# A minibinder for a hemerythrin-like protein

The target was a hemerythrin-like domain-containing protein from Pseudomonadota. Its site was a largely helical surface of nonpolar side chains mixed with polar and acidic ones.

Target sequence: MDRKHLNYCFIGMLAVALAACDSPETPTEQTTEAVMPITIMAIPPSIKMEHEEIHAALIEATHAPGEVGVAARELAEVLHPHFVREEEIALPPLGLLAPLASSAPVSDAVRSEALAMTDALRVELPKMLEEHGRIRAAVEKLHAAARAEQAVRQEQLADQLALHAQTEEEVLYPAAILVGDILRARVQRP

Starting binder, 65 residues: TIKKKLKKIFKRLLKIIKKYAKKNKGYDDDDDDEKVIKFLKKNGNKIGLFFIVLQIKKLLEKIIK

Predicted starting complex, target first:
Amino acid sequence: MDRKHLNYCFIGMLAVALAACDSPETPTEQTTEAVMPITIMAIPPSIKMEHEEIHAALIEATHAPGEVGVAARELAEVLHPHFVREEEIALPPLGLLAPLASSAPVSDAVRSEALAMTDALRVELPKMLEEHGRIRAAVEKLHAAARAEQAVRQEQLADQLALHAQTEEEVLYPAAILVGDILRARVQRP
Amino acid sequence: TIKKKLKKIFKRLLKIIKKYAKKNKGYDDDDDDEKVIKFLKKNGNKIGLFFIVLQIKKLLEKIIK
Repeated sequence: MDRKHLNYCFIGMLAVALAACDSPETPTEQTTEAVMPITIMAIPPSIKMEHEEIHAALIEATHAPGEVGVAARELAEVLHPHFVREEEIALPPLGLLAPLASSAPVSDAVRSEALAMTDALRVELPKMLEEHGRIRAAVEKLHAAARAEQAVRQEQLADQLALHAQTEEEVLYPAAILVGDILRARVQRP
Repeated sequence: TIKKKLKKIFKRLLKIIKKYAKKNKGYDDDDDDEKVIKFLKKNGNKIGLFFIVLQIKKLLEKIIK
């Protein structure tokens, strides 16, 4: 448990911290604090990584010749703004699943920020699902073009995206909304 | 209720993982939650789903007061 919390109340000459670096000190001896609230919320790294991988593969596909490139460019027009909005309101609340599962307290600032995101997601959910319909249609075009042109990598991208969108609809969006439900059910003070 | 919603999400998540496992490995039956979780651990490219499975399972076991 390596610490950055080690703190010196150090007062040299002017205001002498008589004791110690050690301090009074210790922030005082409080190296422990089992009850520190979570103050940061971030998209779970593996989910962020999957978004980044899909984005990179789609950029590559937009440079392909033939109908694969045409379909990839059409898909990118819908997918890019969709991913941006997901990363603003749908995915960050999932970063609170771990602290909520361990009963860690969540700071008031993080709680308010997460509720703003999950409230926005509830309102925008119909739009997100409509965009998934458009994405799914574009993915089907990409899949068909990739098969016809024997573009194995782009066929795999289309399969990956179809599963990604299904997982968001059936699991990730409901889980993010559930984070908001859990935060509202908890007593404010923690 | 939150517990009911957690159960529903967990069930959907396991179904998606089984669909993926059948398509990529020919695995099979199964079904047992533990086998599905072992599959996720072994196939690290699905670590994000493993994280979500683990946290949802913990929440469900904990019962929200």

Binder helix 1 ran along the target from L163 to I182, while helix 2 reached the patches around target P44, L97 and L172. All structures and binding effects here were computed, not measured.

## 1. R12K, Y20F, L59Y

R12 hydrogen-bonded to the backbone of target E170, Y20 touched target L163, and L59 lay against target L100 and A101. Grafting these replacements onto the starting design loosened its predicted grip, so they were dropped. K12 lost the hydrogen bond, F20 kept its contact, and Y59 traded target L100 for L97 and A98. The missing bond or the bulky tyrosine may have been responsible.

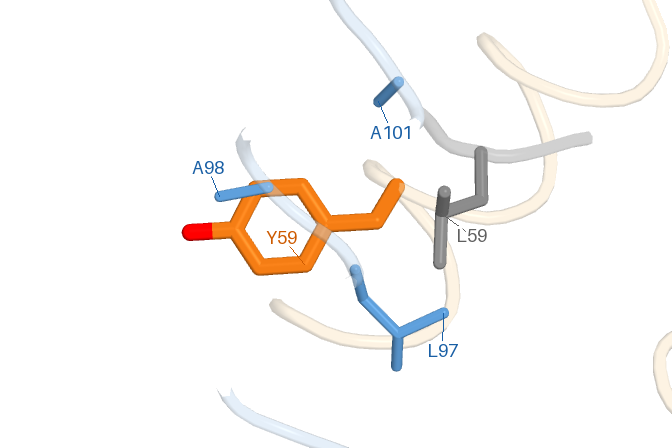
L59Y, old side chain gray and new orange, with target L97, A98 and A101 in blue. Each close-up shows one of several predicted models, with close polar atoms joined by dashes; only those that persist from model to model count as bonds in the text.

## 2. K5Q, D30G, Q55L

K5 formed a salt bridge with target D181, D30 had no lasting contact, and Q55 met target L97 and A98. With these replacements, the modelled complex seemed more loosely bound, and the starting design stayed. L55 kept its neighbours, but the bridge vanished and the binder shifted. Glycine may also have weakened helix 1.

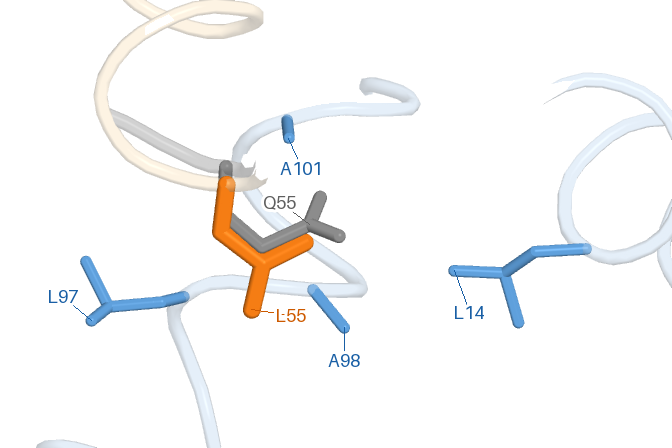
Q55L beside target L97, A98 and A101.

## 3. I47H, E61K, K65Q

None of the original residues touched the target consistently. The binder bearing these replacements outperformed the start in predicted binding and became the working design. H47 gained a backbone hydrogen bond to target S46, which may have helped anchor helix 2, though its contribution was not isolated.

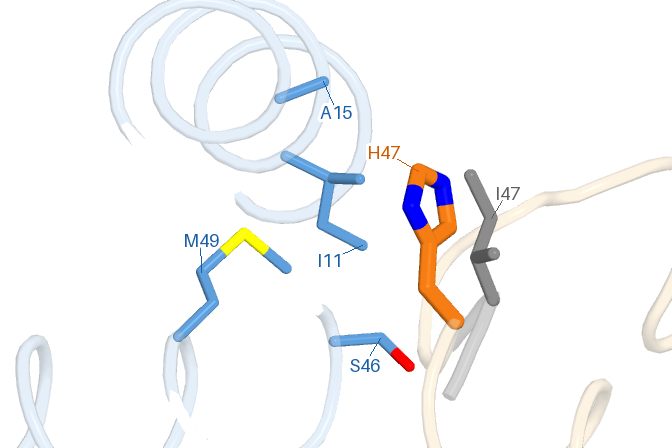
I47H beside target S46 and M49.

## 4. F50Q, I52L, K62L

F50 had no lasting contact, I52 touched target I47 and L172, and K62 hydrogen-bonded to target L100 and S103. The computed outcome for target engagement was an improvement, and all three were carried forward. L52 kept only target L172, L62 merely grazed the surface, and binder F51 moved from target A98 to L97. These contacts did not explain the gain.

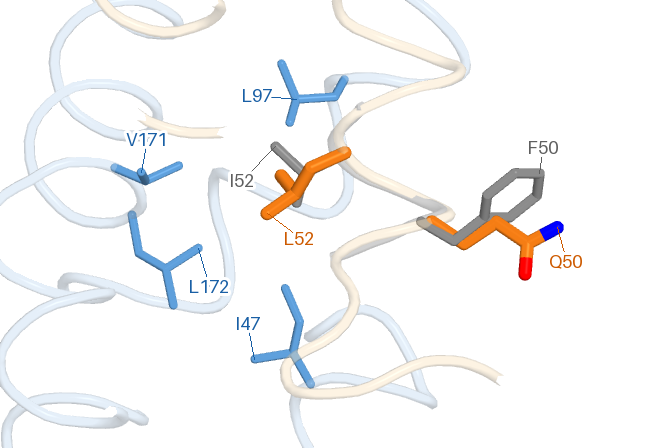
I52L and F50Q with target I47, L97 and L172.

## 5. L49M, K58E, L59M

L49 grazed target T167, K58 touched target A101, and L59 met target L100, A101 and I182. Introducing these replacements brought a steep decline in predicted binding, and none was kept. M49 reached target L163, but M59 lost target L100 and I182, and binder K19 lost its bond to target Q166. Both helices may have been seated less well.

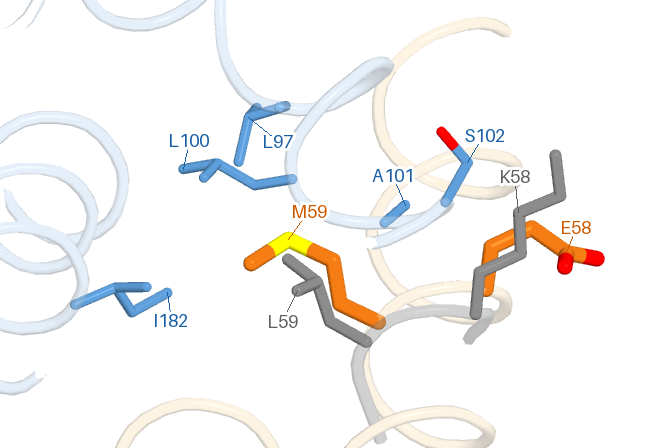
L59M and K58E with target L97, L100, A101 and I182.

## 6. K5G, L49V, F51Q

K5 paired with target D181, L49 brushed target T167, and F51 rested against target P44 and L97. With these replacements, affinity was predicted to fall sharply, and the working design stood. The binder could not be placed reliably. Losing a salt bridge and an aromatic contact together was a plausible cause.

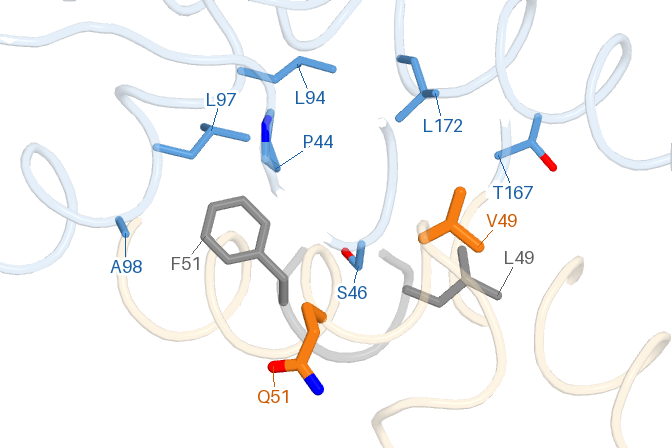
F51Q and L49V with target P44, L97 and T167.

## 7. I9L, L13D, I16V

I9 touched target P174 and L178, L13 met target V171, and I16 met target Q166 and T167. Grafting on these replacements greatly loosened the predicted grip, and they were discarded. No dependable binding arrangement emerged. Aspartate was the likeliest problem, since burying a charge against valine is costly.

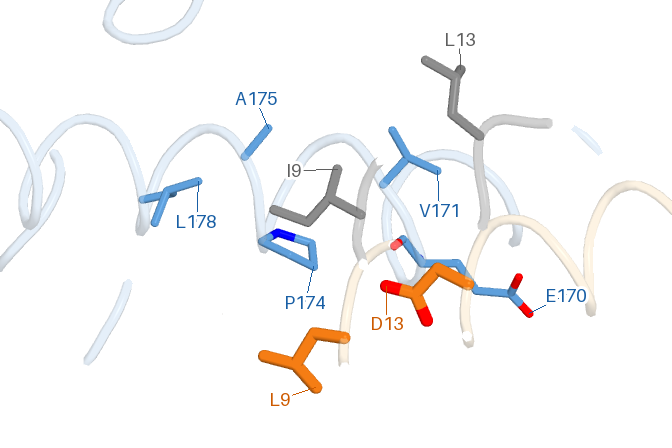
L13D and I9L overlaid on the earlier pose, with target V171, P174 and L178.

## 8. F51Y, L52K, L59V

F51 touched target P44 and L97, L52 met target L172, and L59 met target L100, A101 and I182. With these replacements, the modelled complex seemed far more loosely bound, so none was retained. Its geometry was uncertain, but a charged lysine and a shorter valine could each have disrupted nonpolar packing.

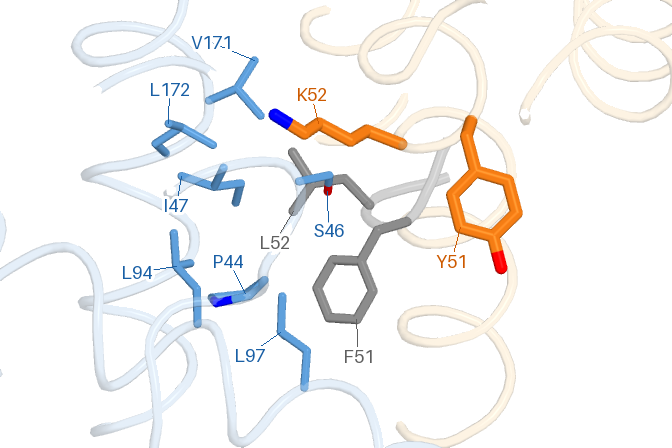
F51Y and L52K overlaid on the earlier pose, with target P44, L97 and L172.

## 9. I2V, Y20F, Q55M

I2 touched target L178, D181 and I182, Y20 met target L163, and Q55 met target L97 and A98. This binder fell far short of the working design in predicted binding and was dropped. It shifted, V2 lost target D181, and binder L59 lost target I182. F20 and M55 kept their partners, though the polar groups they lacked may have mattered.

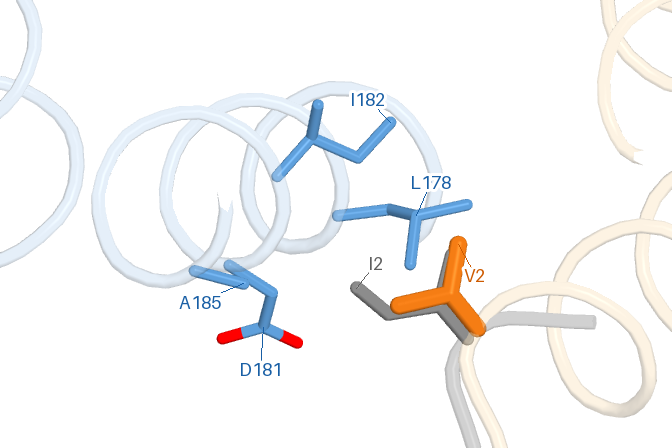
I2V beside target L178, D181 and I182.

## 10. K19E, F51I, Q55F

K19 hydrogen-bonded to target Q166, while F51 and Q55 both touched target L97. The computed outcome for engagement was a large loss, leaving the working design unchanged. New contacts could not be assigned reliably. Glutamate cannot donate a hydrogen bond as lysine does, and relocating the aromatic ring may have spoiled the fit.

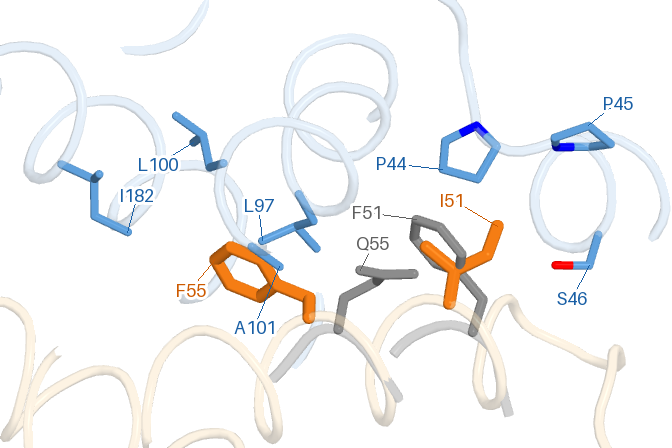
Q55F and F51I overlaid on the earlier pose, with target P44, L97 and A101.

## 11. L6F, Y20N, L59F

L6 touched target L178, Y20 met target L163, and L59 met target L100, A101 and I182. Introducing these replacements gave a marked decline in predicted binding, and they were discarded. F6 added target L97 and I182, but binder I2 lost target L178 and binder K5 lost its salt bridge. The larger rings may have displaced their neighbours.

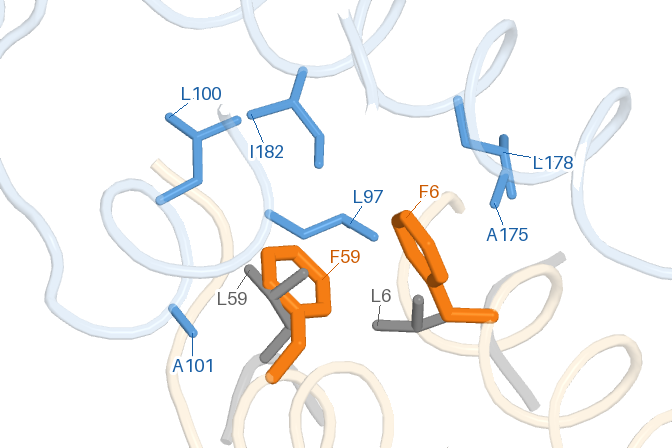
L59F and L6F with target L97, L100, L178 and I182.

## 12. I2F, K23H, G48S

I2 lay against target L178, D181 and I182, K23 grazed target D159, and G48 brushed target S46 and I47. With these replacements, affinity was expected to stay about level, and the working design remained. F2 added target A185, while H23 and S48 hydrogen-bonded to target D159 and E50, respectively. Packing lost by binder F51 and L59 may have offset these gains.

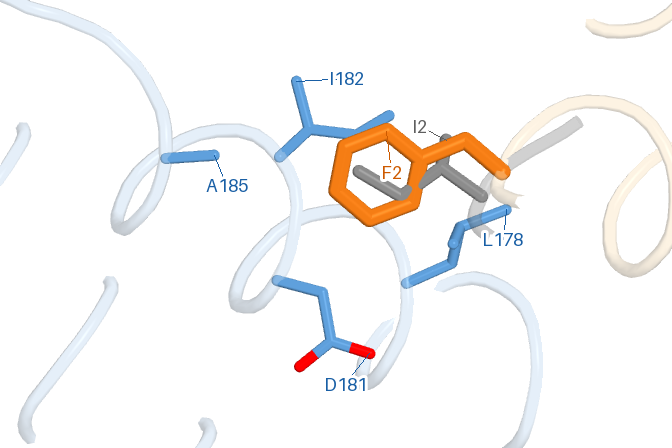
I2F beside target L178, D181, I182 and A185.

## 13. L14M, N45D, Q55L

L14 had no lasting contact, N45 hydrogen-bonded to target S46, and Q55 touched target L97 and A98. Grafting on these replacements loosened the predicted grip, and none was kept. D45 lost the bond, while L55 kept its neighbours. Q55L also appeared in design 2, suggesting, without proof, that glutamine suited this position better.

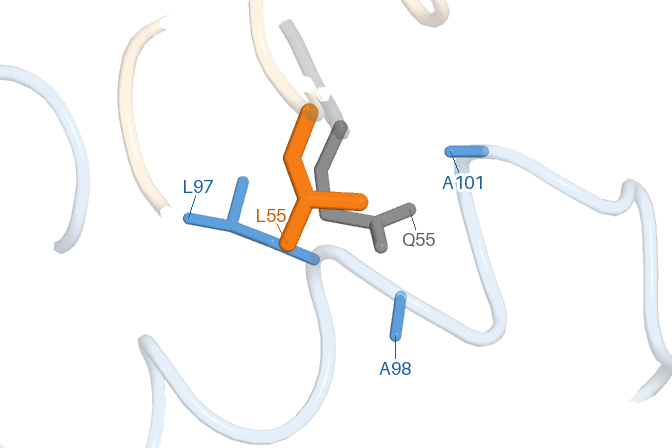
Q55L with target L97, A98 and A101.

## 14. I16L, Q55A, L59F

I16 touched target Q166 and T167, while Q55 and L59 covered the target patch from L97 to A101. With these replacements, the modelled complex seemed much more loosely bound, and they were dropped. The binder's position was unresolved. Alanine may have left a gap while phenylalanine crowded the adjoining surface.

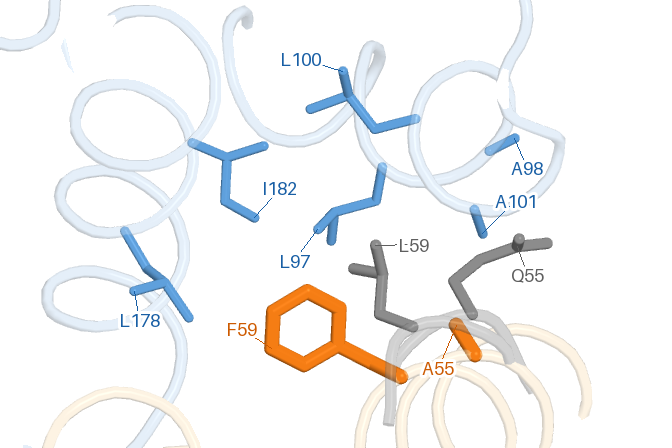
L59F and Q55A overlaid on the earlier pose, with target L97, A101 and I182.

## 15. N45D, I56L, K58A

N45 hydrogen-bonded to target S46, I56 had no consistent partner, and K58 touched target A101. This binder performed much like the working design in the predictions and did not replace it. D45 kept the bond this time, L56 reached target L97, and A58 only brushed target A101. These positions appeared tolerant, although opposing effects could have cancelled.

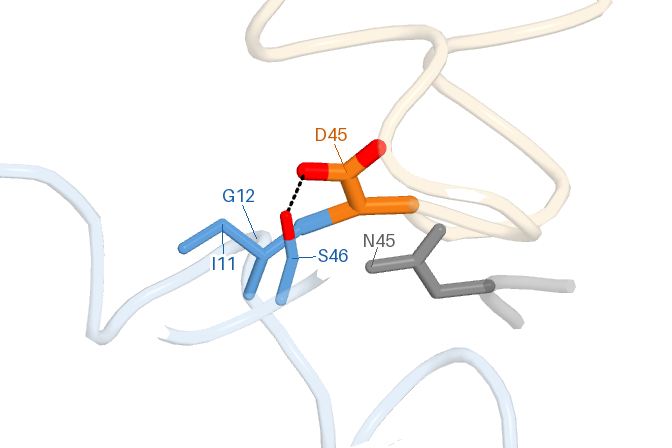
N45D beside target I11, G12 and S46.

## 16. I16V, K19A, L59K

I16 and K19 both engaged target Q166, and L59 met target L100, A101 and I182. The computed outcome for engagement was a heavy loss, and the working design stood. No trustworthy placement was found. Alanine could not supply the side-chain hydrogen bond, and lysine at 59 probably suited its nonpolar surroundings poorly.

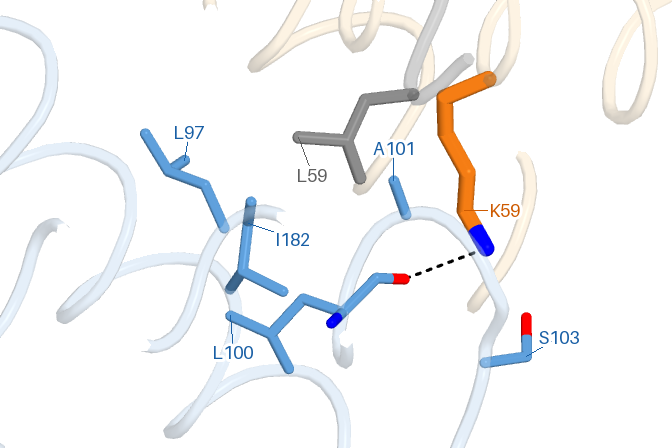
L59K beside target L100, A101 and I182.

## 17. K22I, G48M, K58A

K22 had no lasting contact, G48 skimmed target S46 and I47, and K58 touched target A101. Introducing these replacements improved predicted binding, and all were carried forward. M48 made a backbone hydrogen bond to target E50 and nestled against target H164, T167 and L172. The binder shifted, and its H47 hydrogen-bonded to target E53. Methionine probably filled space that glycine had left empty, though it was never tested alone.

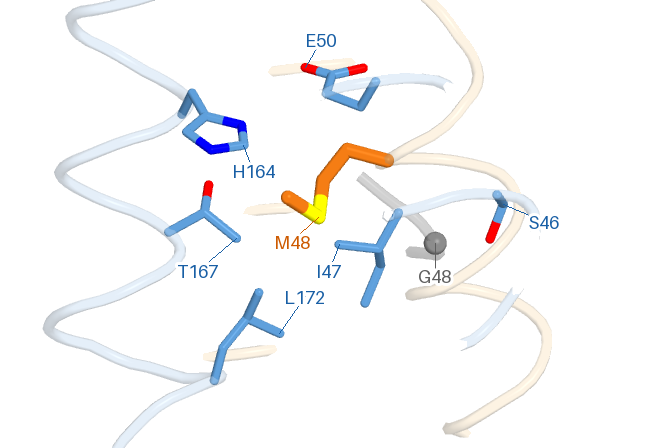
G48M with target E50, H164, T167 and L172.

## What this target wants from a binder

Design 17 was the best overall, with far better predicted binding than the start. It carried K22I, I47H, G48M, F50Q, I52L, K58A, E61K, K62L and K65Q.

Final sequence: TIKKKLKKIFKRLLKIIKKYAIKNKGYDDDDDDEKVIKFLKKNGNKHMLQFLVLQIKALLKLIIQ

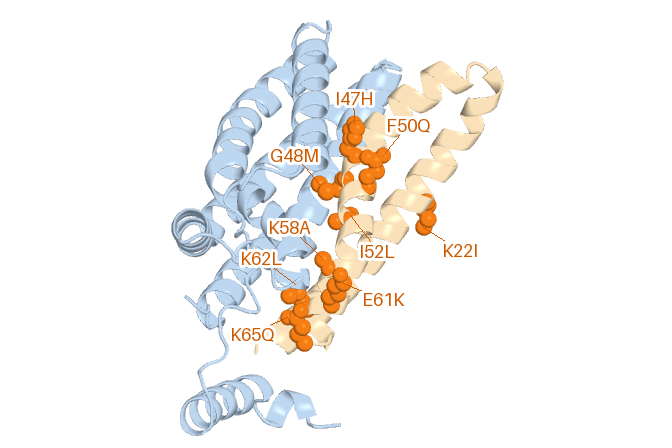
The final complex, target pale blue and binder pale orange, with side chains that differ from the start as orange spheres.

On helix 1, the predictions favored aliphatic side chains at binder I2, L6, I9, L13 and I16, facing the target from Q166 to I182. Basic K5, R12, K19 and K23 supplied polar links to target D181, E170, Q166 and D159, respectively, and Y20 covered target L163.

On helix 2, they favored hydrogen-bonding N45 and H47 near target Q160 and E53, a long nonpolar M48, aromatic F51 among target P44, I47, L94 and L172, and leucines at 52 and 62. Beyond the helix, binder Q65 bonded to target A101 and R186. Every design that replaced binder Q55 or L59 fared worse, although neither remained a steady contact in the final pose.

The predictions disfavored designs that put charges at binder positions 13, 52 or 59, removed the lysines at 5 or 19, or replaced Y20 or F51. Because replacements always came in groups, each single-position preference remained an inference.